Biochemist: The target is a PepSY domain-containing protein from Alphaproteobacteria.

Target sequence: MASTPRAVRFGNGSATVDAATIAEGLGMSASDVQPLMRSGELTSRCEVGQDQDAGLTRLTFFLRSRRFRIVVDSSGRILRRSTIDFGERPLPPSLRA

Starting minibinder: MTVEELKKKEPLKIFKLKRGEYVFIFEKDDEILELIIIDKDGNVWSFDIPKSKIKEDAIEDFDEGSFISLNPKKVKFFKR

Computed backbone of the complex, before any changes:
């Protein structure tokens, strides 16, 4: 709750992301995040930085054709974020995977 | 259409992705960007994206940087 700078927590070989962060990035209600994740409509990807991006983690969330992406440091603070809506057309596989 | 043909049409930006895809960004008008993706096999995807649907650094994110998927790190969503 408080003004913590951490939107992402790391532990046990995984990253845990606040539903509010995902919801805000995708323009949706936070209460919808869990159901959409369970149904597979909302998917995510986790990538690790190398070289000059060492120590950073990049998380990408897709809902339909909307992409929300964040780059976080090792403490879970968001350093960059972006959202793009590709509209109604299907995405090429390389963008969805 | 081909990568070479699109390069000649003065795109605003070109990104070459690690898997061999090209992403071309064209300005279609004051409100619309045209995004054209050509994969290594020549398949084409085209999108007309309103500029209002592009938030923050979304175009720059086509630059893949130095990120790779090393192992499945499980992403867990959570409570507020």
């Amino acid at each position: 709750m408080a003004s913590t700078p951490r939107a992402v927590r790391f532990g046990n070989g995984s990253a845990t992301v606040d539903a509010a962060t995902i919801a805000e990035g995708l323009g949706m209600s936070a209460s919808d995040v869990q159901p959409l994740m369970r149904s597979g409509e909302l998917t995510s990807r986790c990538e690790v930085g190398q070289d000059q991006d060492a120590g950073l983690t990049r998380l990408t969330f897709f809902l339909r054709s909307r992409r929300f992406r964040i780059v976080v440091d090792s403490s879970g603070r968001i350093l960059r974020r972006s959202t793009i809506d590709f509209g109604e057309r299907p995405l090429p596989p390389s963008l969805r995977a | 259409m081909t990568v070479e043909e699109l390069k000649k049409k003065e795109p605003l930006k070109i990104f070459k992705l690690k898997r061999g895809e090209y992403v071309f960004i064209f300005e279609k008008d004051d409100e619309i960007l045209e995004l054209i993706i050509i994969d290594k096999d020549g398949n084409v995807w085209s999108f007309d994206i309103p500029k209002s649907k592009i938030k923050e650094d979304a175009i720059e994110d086509f630059d893949e940087g130095s990120f790779i998927s090393l192992n499945p790190k499980k992403v867990k969503f959570f409570k507020r």

Structural biologist: All the structures and binding effects we discuss are computed predictions, not measurements.

Biochemist: With the starting binder as the reference, what do Lys53→Tyr, Phe62→Ser and Val75→Tyr do together?

Structural biologist: Lys53 pairs backbones with target Asp85, Phe62 rests on target Phe86 and Leu95, and Val75 meets target Ser44, Cys46 and Phe61. The variant ranks far lower and has no reliable pose. Lost hydrophobic packing at 62 or crowding at 75 could be responsible.

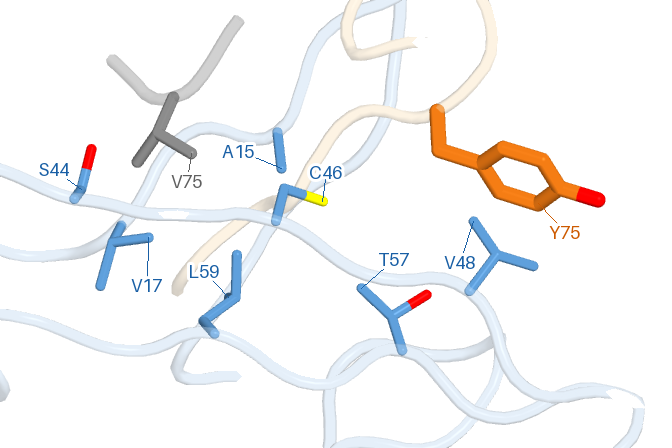
Val75→Tyr overlaid on the earlier pose, with the old side chain gray, the new one orange, and target residues including Ser44 and Cys46 blue. The close-ups each come from a single predicted structure, whose polar contacts are dashed; the discussion ignores those that don't recur across predictions.

Biochemist: What about Ile54→Val, Glu56→Asp and Ala58→Thr?

Structural biologist: Ile54 and Ala58 touch target Ile84, Ala58's backbone hydrogen-bonds to target Arg67, and Glu56 forms a salt bridge with target Arg81. This scores below the reference, and its placement is uncertain. The shorter acid may reach less well, or branched threonine may fit poorly.

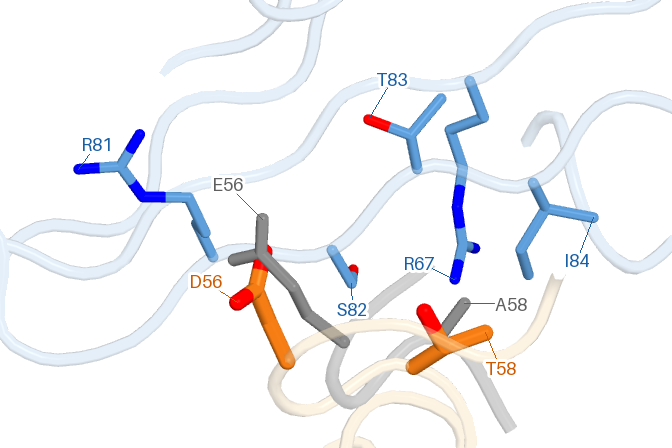
Ala58→Thr and Glu56→Asp beside target Arg67, Arg81 and Ile84.

Biochemist: And Ile49→Phe, Leu70→Trp and Lys73→Ile?

Structural biologist: Ile49 lies against target Ile84 and Phe86, Leu70 against target Val48, and Lys73 against target Cys46 and Val48. The variant ranks worse. Without a dependable pose, I can only suggest that the larger rings are hard to accommodate.

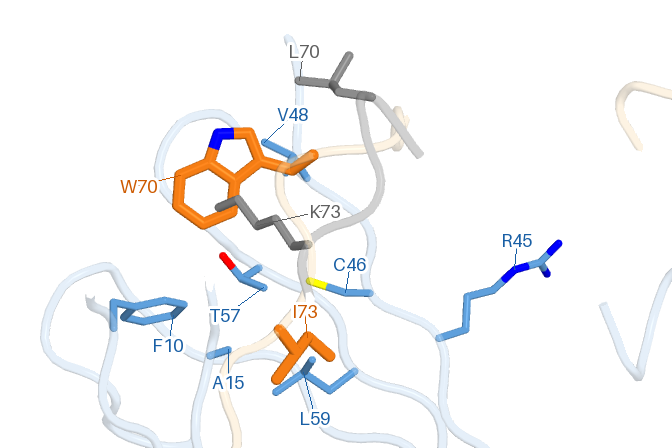
Lys73→Ile and Leu70→Trp overlaid on the earlier pose, near target Cys46 and Val48.

Biochemist: How does Trp45→Tyr with Ala58→Phe fare?

Structural biologist: Trp45 covers target Pro92 and Pro93, while Ala58, in the binder's second helix, sits against target Ile84. The pair ranks far lower, with no trustworthy pose. Phenylalanine may overfill alanine's space, though the smaller ring at 45 could also cost packing.

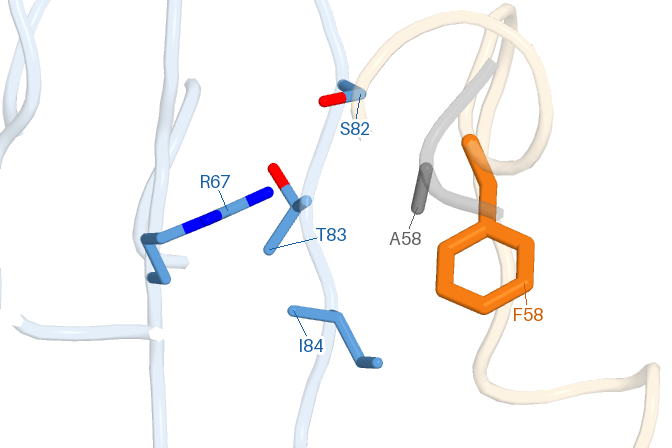
Ala58→Phe beside target Arg67 and Ile84.

Biochemist: Suppose Trp45→Tyr and Ala58→Phe come with Glu64→Lys?

Structural biologist: The additional site, Glu64, is a loop residue whose backbone hydrogen-bonds to target Arg58. This variant also scores far below the reference and cannot be placed reliably. The other two swaps already fare badly together, so it says little about the charge reversal.

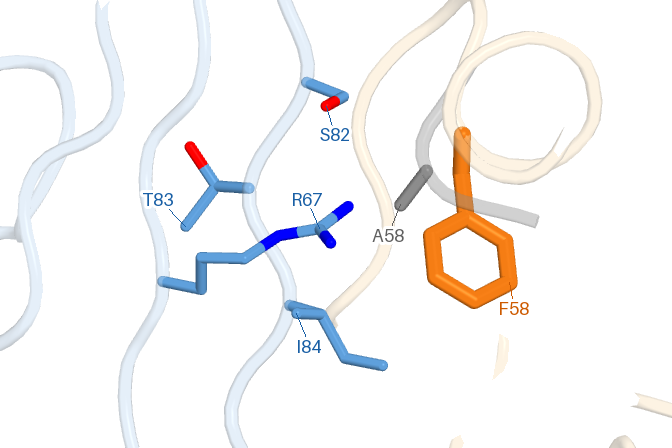
Ala58→Phe with target Arg67, Ser82, Thr83 and Ile84.

Biochemist: What does Ile54→Val do alone?

Structural biologist: Ile54 reaches from a loop to target Ile84. The ranking is about unchanged, so isoleucine stays. Valine keeps that contact, and binder Asp57 gains a backbone hydrogen bond with target Arg81. The earlier loss involving this swap therefore probably depends on the changes at 56 or 58.

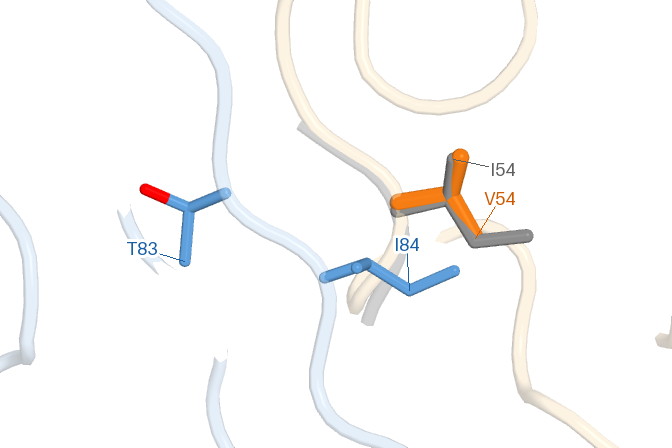
Ile54→Val beside target Thr83 and Ile84.

Biochemist: And Phe67→Leu?

Structural biologist: Phe67, in a binder loop, nestles among target Glu47, Val48, Gly49, Asp53, Leu56, Arg58 and Val71. This single swap ranks far worse and leaves no convincing pose. Leucine is also hydrophobic, so the site probably needs the ring's size and flat shape.

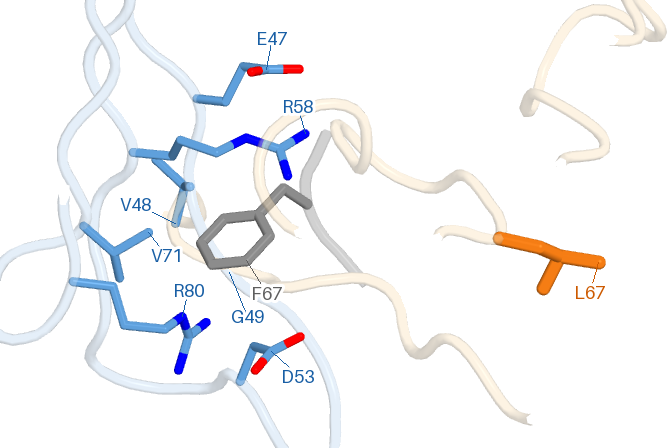
Phe67→Leu overlaid on the earlier pose, near target Glu47, Arg58 and Val71.

Biochemist: What about Phe67→Arg with Ile68→Phe?

Structural biologist: Phe67 fills that same site, while Ile68 pairs backbones with target Val48 and touches target Gln50. The variant scores far below the reference, its pose unresolved. Arginine plausibly sacrifices the ring's packing and brings positive charge near target Arg58, although the neighboring swap may contribute.

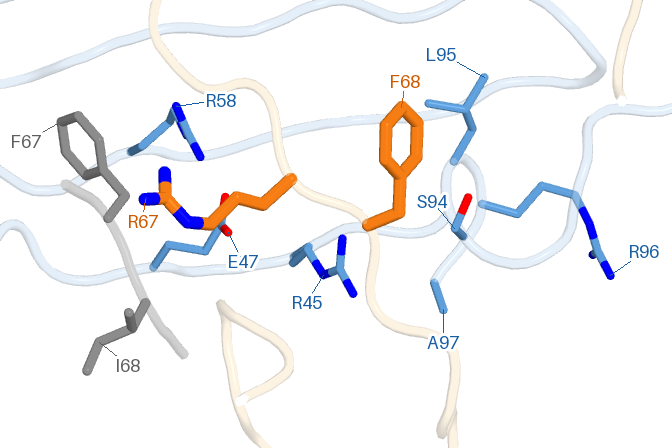
Phe67→Arg and Ile68→Phe overlaid on the earlier pose, with target Arg45, Glu47 and Arg58.

Biochemist: How about Ala58→Ile, Glu64→Asp and Leu70→Ser?

Structural biologist: Ala58 touches target Ile84, Glu64's backbone bonds to target Arg58, and Leu70 leans on target Val48. Together the swaps rank far lower, with no reliable contacts to inspect. Crowding at 58 and lost hydrophobic cover at 70 are both plausible.

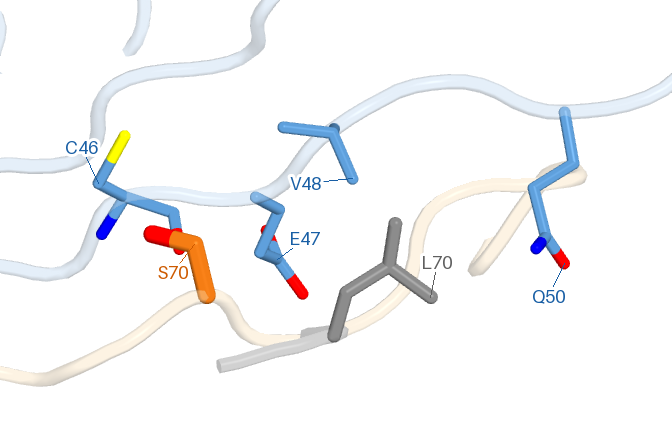
Leu70→Ser beside target Cys46, Val48 and Gln50.

Biochemist: And Ile49→Leu, Glu64→Asp and Lys73→Phe?

Structural biologist: Ile49 meets target Ile84 and Phe86, Glu64 bonds to target Arg58, and Lys73 meets target Cys46 and Val48. This ranks worse. Asp64 keeps the backbone bond, Leu49 retains only target Ile84, and Phe73 trades target Val48 for Gly13 and Ser14. Binder Phe78 and Arg80 gain contacts, but binder Ile54 and Lys55 lose packing on target Ile84 and Thr83. Loosening along that target strand may outweigh the gains.

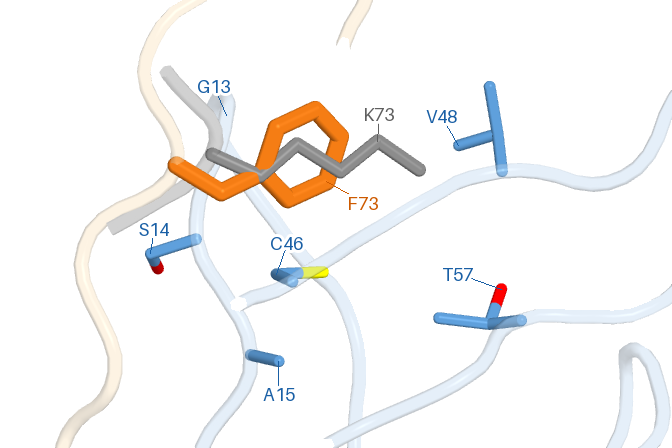
Lys73→Phe beside target Gly13, Ser14 and Cys46.

Biochemist: What happens with Phe47→Tyr and Lys53→Tyr?

Structural biologist: Phe47, on the binder's fourth strand, contacts target Phe86, Arg89, Leu91 and Pro92, and Lys53 lies along target Asp85. The variant ranks higher and becomes the reference. Tyr47 keeps most of that packing and hydrogen-bonds to the backbone of target Pro90. Tyr53 preserves lysine's contacts, while binder Ile49 loses target Ile84. The new hydrogen bond may explain the gain, but neither swap appears alone.

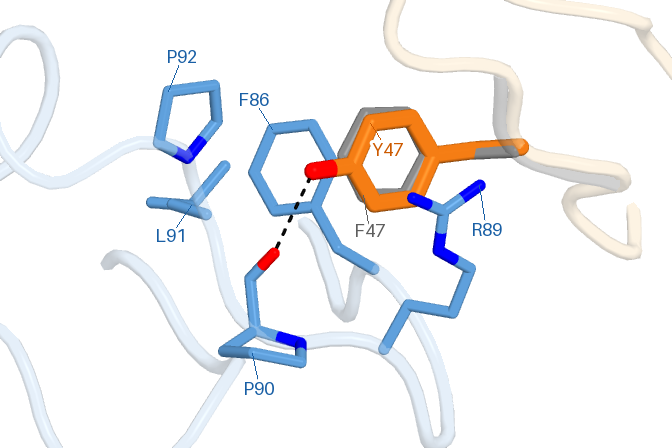
Phe47→Tyr beside target Phe86, Arg89, Pro90 and Pro92.

Biochemist: From there, what do Leu35→Met, Ile59→Gly and Lys74→Phe do?

Structural biologist: Leu35 only grazes target Phe86, Ile59 has no consistent target contact, and Lys74 pairs backbones with target Ala15. This scores far below the reference, without a credible pose. Those contacts offer little explanation, though glycine might destabilize the binder's second helix.

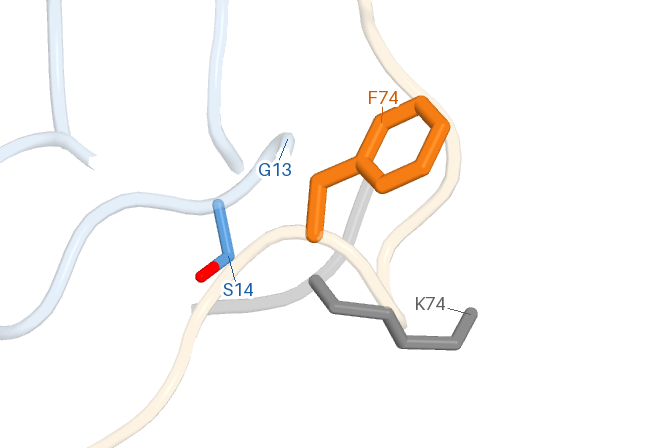
Lys74→Phe beside target Gly13 and Ser14.

Biochemist: And Glu21→Leu?

Structural biologist: Glu21, on the binder's second strand, hydrogen-bonds to target Ser94. The swap ranks better and is carried forward. Leucine packs against target Ser94 and Leu95, suggesting that this helical patch prefers a nonpolar partner to a charged one. Elsewhere, binder Ile49 regains target Ile84, and binder Phe78 adds a backbone bond with target Ala19.

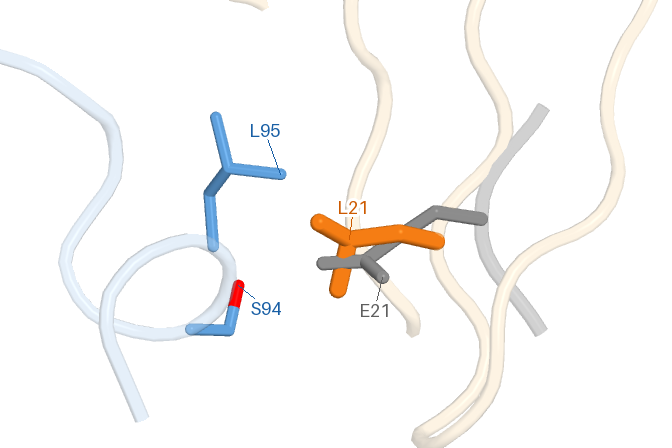
Glu21→Leu beside target Ser94 and Leu95.

Biochemist: What about Glu56→Gly, Ile68→Tyr and Lys79→Leu?

Structural biologist: All three are in loops. Glu56 now rests on target Arg81 and Ser82, Ile68 meets target Val48 and Gln50, and Lys79 just brushes target Gln34. The variant scores above the reference and replaces it. Gly56 makes little contact, Tyr68 keeps isoleucine's contacts, and Leu79 settles on target Ala19. Binder Arg80 also gains a salt bridge with target Asp18. A better seated binder tail may be the reason, but no swap is isolated.

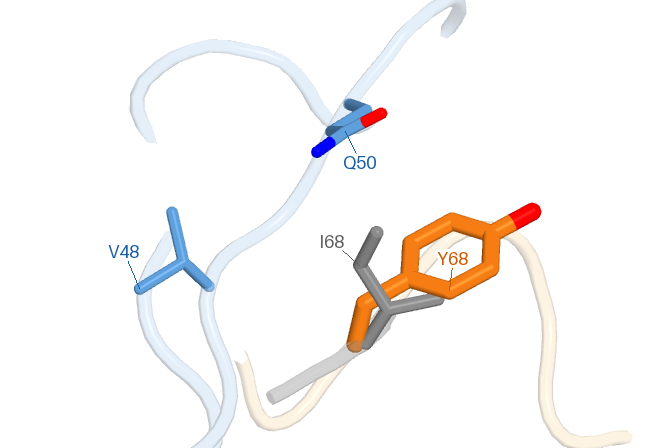
Ile68→Tyr beside target Val48 and Gln50.

Biochemist: How does Ser46→Val fare?

Structural biologist: Ser46, on the fourth strand, hydrogen-bonds through its backbone to target Arg89. The variant ranks about level and is not kept. Valine makes the same bond, which probably explains the tolerance, and binder Phe77 picks up target Ile22 without evident benefit.

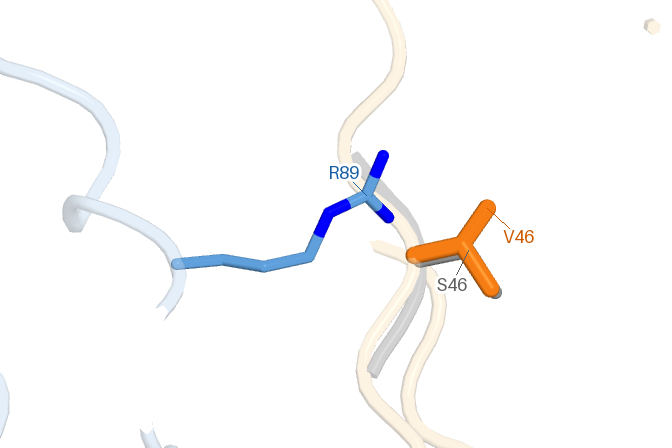
Ser46→Val beside target Arg89.

Biochemist: And Arg19→Phe with Asp61→Tyr?

Structural biologist: Arg19 skims target Ser94 and Ala97. Asp61, in the second helix, hydrogen-bonds to target Ser82 and, through its backbone, to target Arg69. This pair ranks far worse. Phe19 stays peripheral, while Tyr61 keeps target Arg69 and reaches target Arg80 but loses the serine bond. Binder Phe62 and Phe77 gain packing, and binder Phe78 loses its bond with target Ala19. Removing a small acid from arginine-rich surroundings is my leading suspect, though unproven.

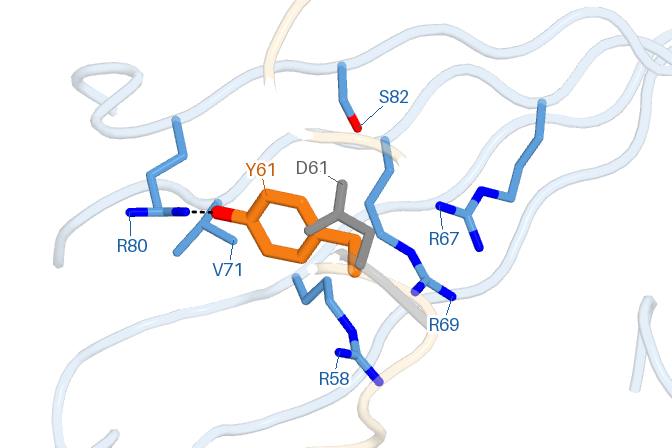
Asp61→Tyr among target Arg67, Arg69, Arg80 and Ser82.

Biochemist: What do Leu21→Glu and Phe67→Ile do?

Structural biologist: Leu21 covers target Ser94 and Leu95, and Phe67 occupies its site by target Leu56, Arg58 and Val71. The variant ranks lower. Glu21 returns to its hydrogen bond with target Ser94, and Ile67 scarcely reaches target Asp53. Despite gains elsewhere, binder Glu64 loses its bond to target Arg58, and binder Ser66 its bonds to target Gln52 and Asp53. Both swaps probably cost something, since one undoes a gain and the other removes the ring.

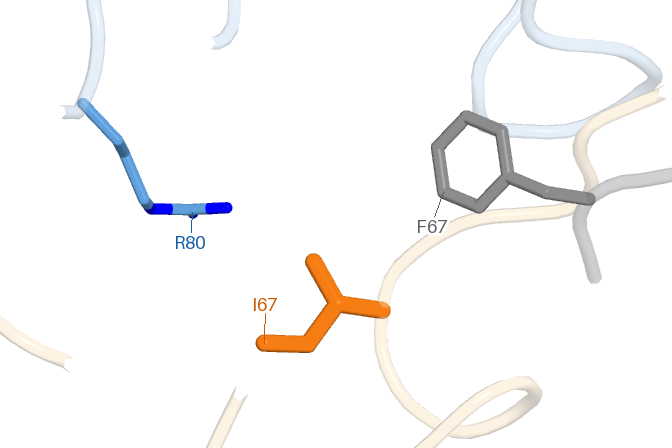
Phe67→Ile near target Arg80, with the old binder overlaid on the new pose.

Biochemist: And Tyr68→Lys with Phe78→Lys?

Structural biologist: Tyr68 contacts target Val48 and Gln50. Phe78, on the fifth strand, touches target Thr16 and Asp18 and pairs backbones with target Val17 and Ala19. This scores about even with the reference, which stays. Lys68 keeps tyrosine's contacts, but Lys78 retains only target Thr16, and binder Phe67 loses target Thr57. The contacts do not explain why this costs so little.

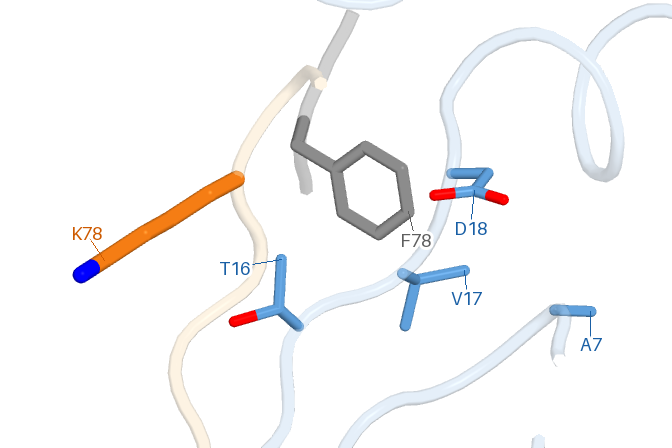
Phe78→Lys beside target Thr16, Val17 and Asp18.

Biochemist: What about Phe77→Leu?

Structural biologist: Phe77, also on the fifth strand, lies against target Val17, Val33, Gln34 and Met37. The ranking hardly moves, so phenylalanine remains. Leucine keeps all but target Val17, which binder Val75 picks up, and binder Lys73 gains target Gly13. A smaller hydrophobic side chain apparently suffices here.

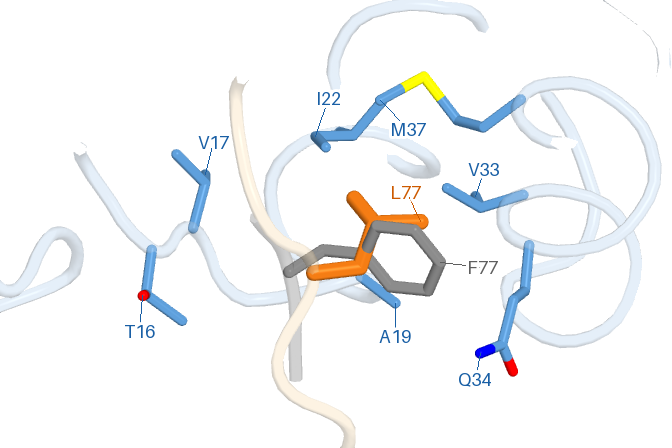
Phe77→Leu among target Val17, Val33, Gln34 and Met37.

Biochemist: Which design ranks highest overall?

Structural biologist: The one carrying Glu21→Leu, Phe47→Tyr, Lys53→Tyr, Glu56→Gly, Ile68→Tyr and Lys79→Leu. It scores far above the start, and its interface is predicted with confidence.

Final sequence: MTVEELKKKEPLKIFKLKRGLYVFIFEKDDEILELIIIDKDGNVWSYDIPKSYIKGDAIEDFDEGSFYSLNPKKVKFFLR

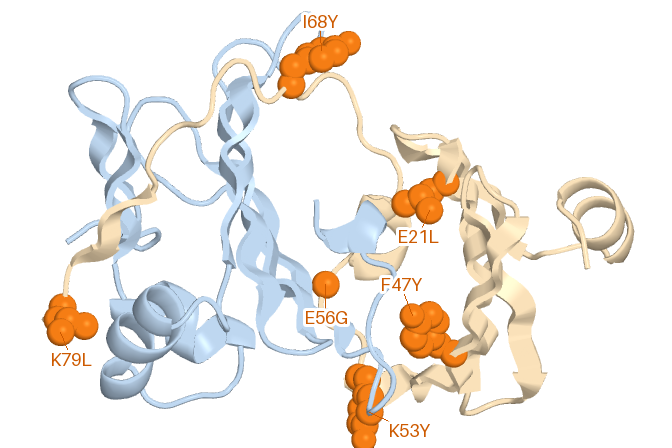
The final complex, with the target pale blue, the binder pale orange and side chains that differ from the start as orange spheres.

Biochemist: So what does this target want from a binder?

Structural biologist: The predictions favor backbone pairing along three stretches: binder 53 and 55 with target Asp85 and Thr83, binder 66 and 68 with target Gln50 and Val48, and binder 74, 76 and 78 with target Ala15, Val17 and Ala19.

Among binder side chains, single swaps best support phenylalanine at 67, in the site by target Arg58 and Val71, and leucine at 21, against target Ser94 and Leu95. Combined swaps suggest tyrosine at 47 to bond with target Pro90, a hydrophobic residue at 79 against target Ala19, a small residue at 58 and aspartate at 61. There is latitude for valine at 46 or 54, leucine at 77, and lysines at 68 and 78.

The predictions argue most clearly against removing the ring at binder 67. With less certainty, they also discourage bulk at 58, 61 or 75, serine in place of the hydrophobic residues at 62 or 70, and glycine within the helix at 59.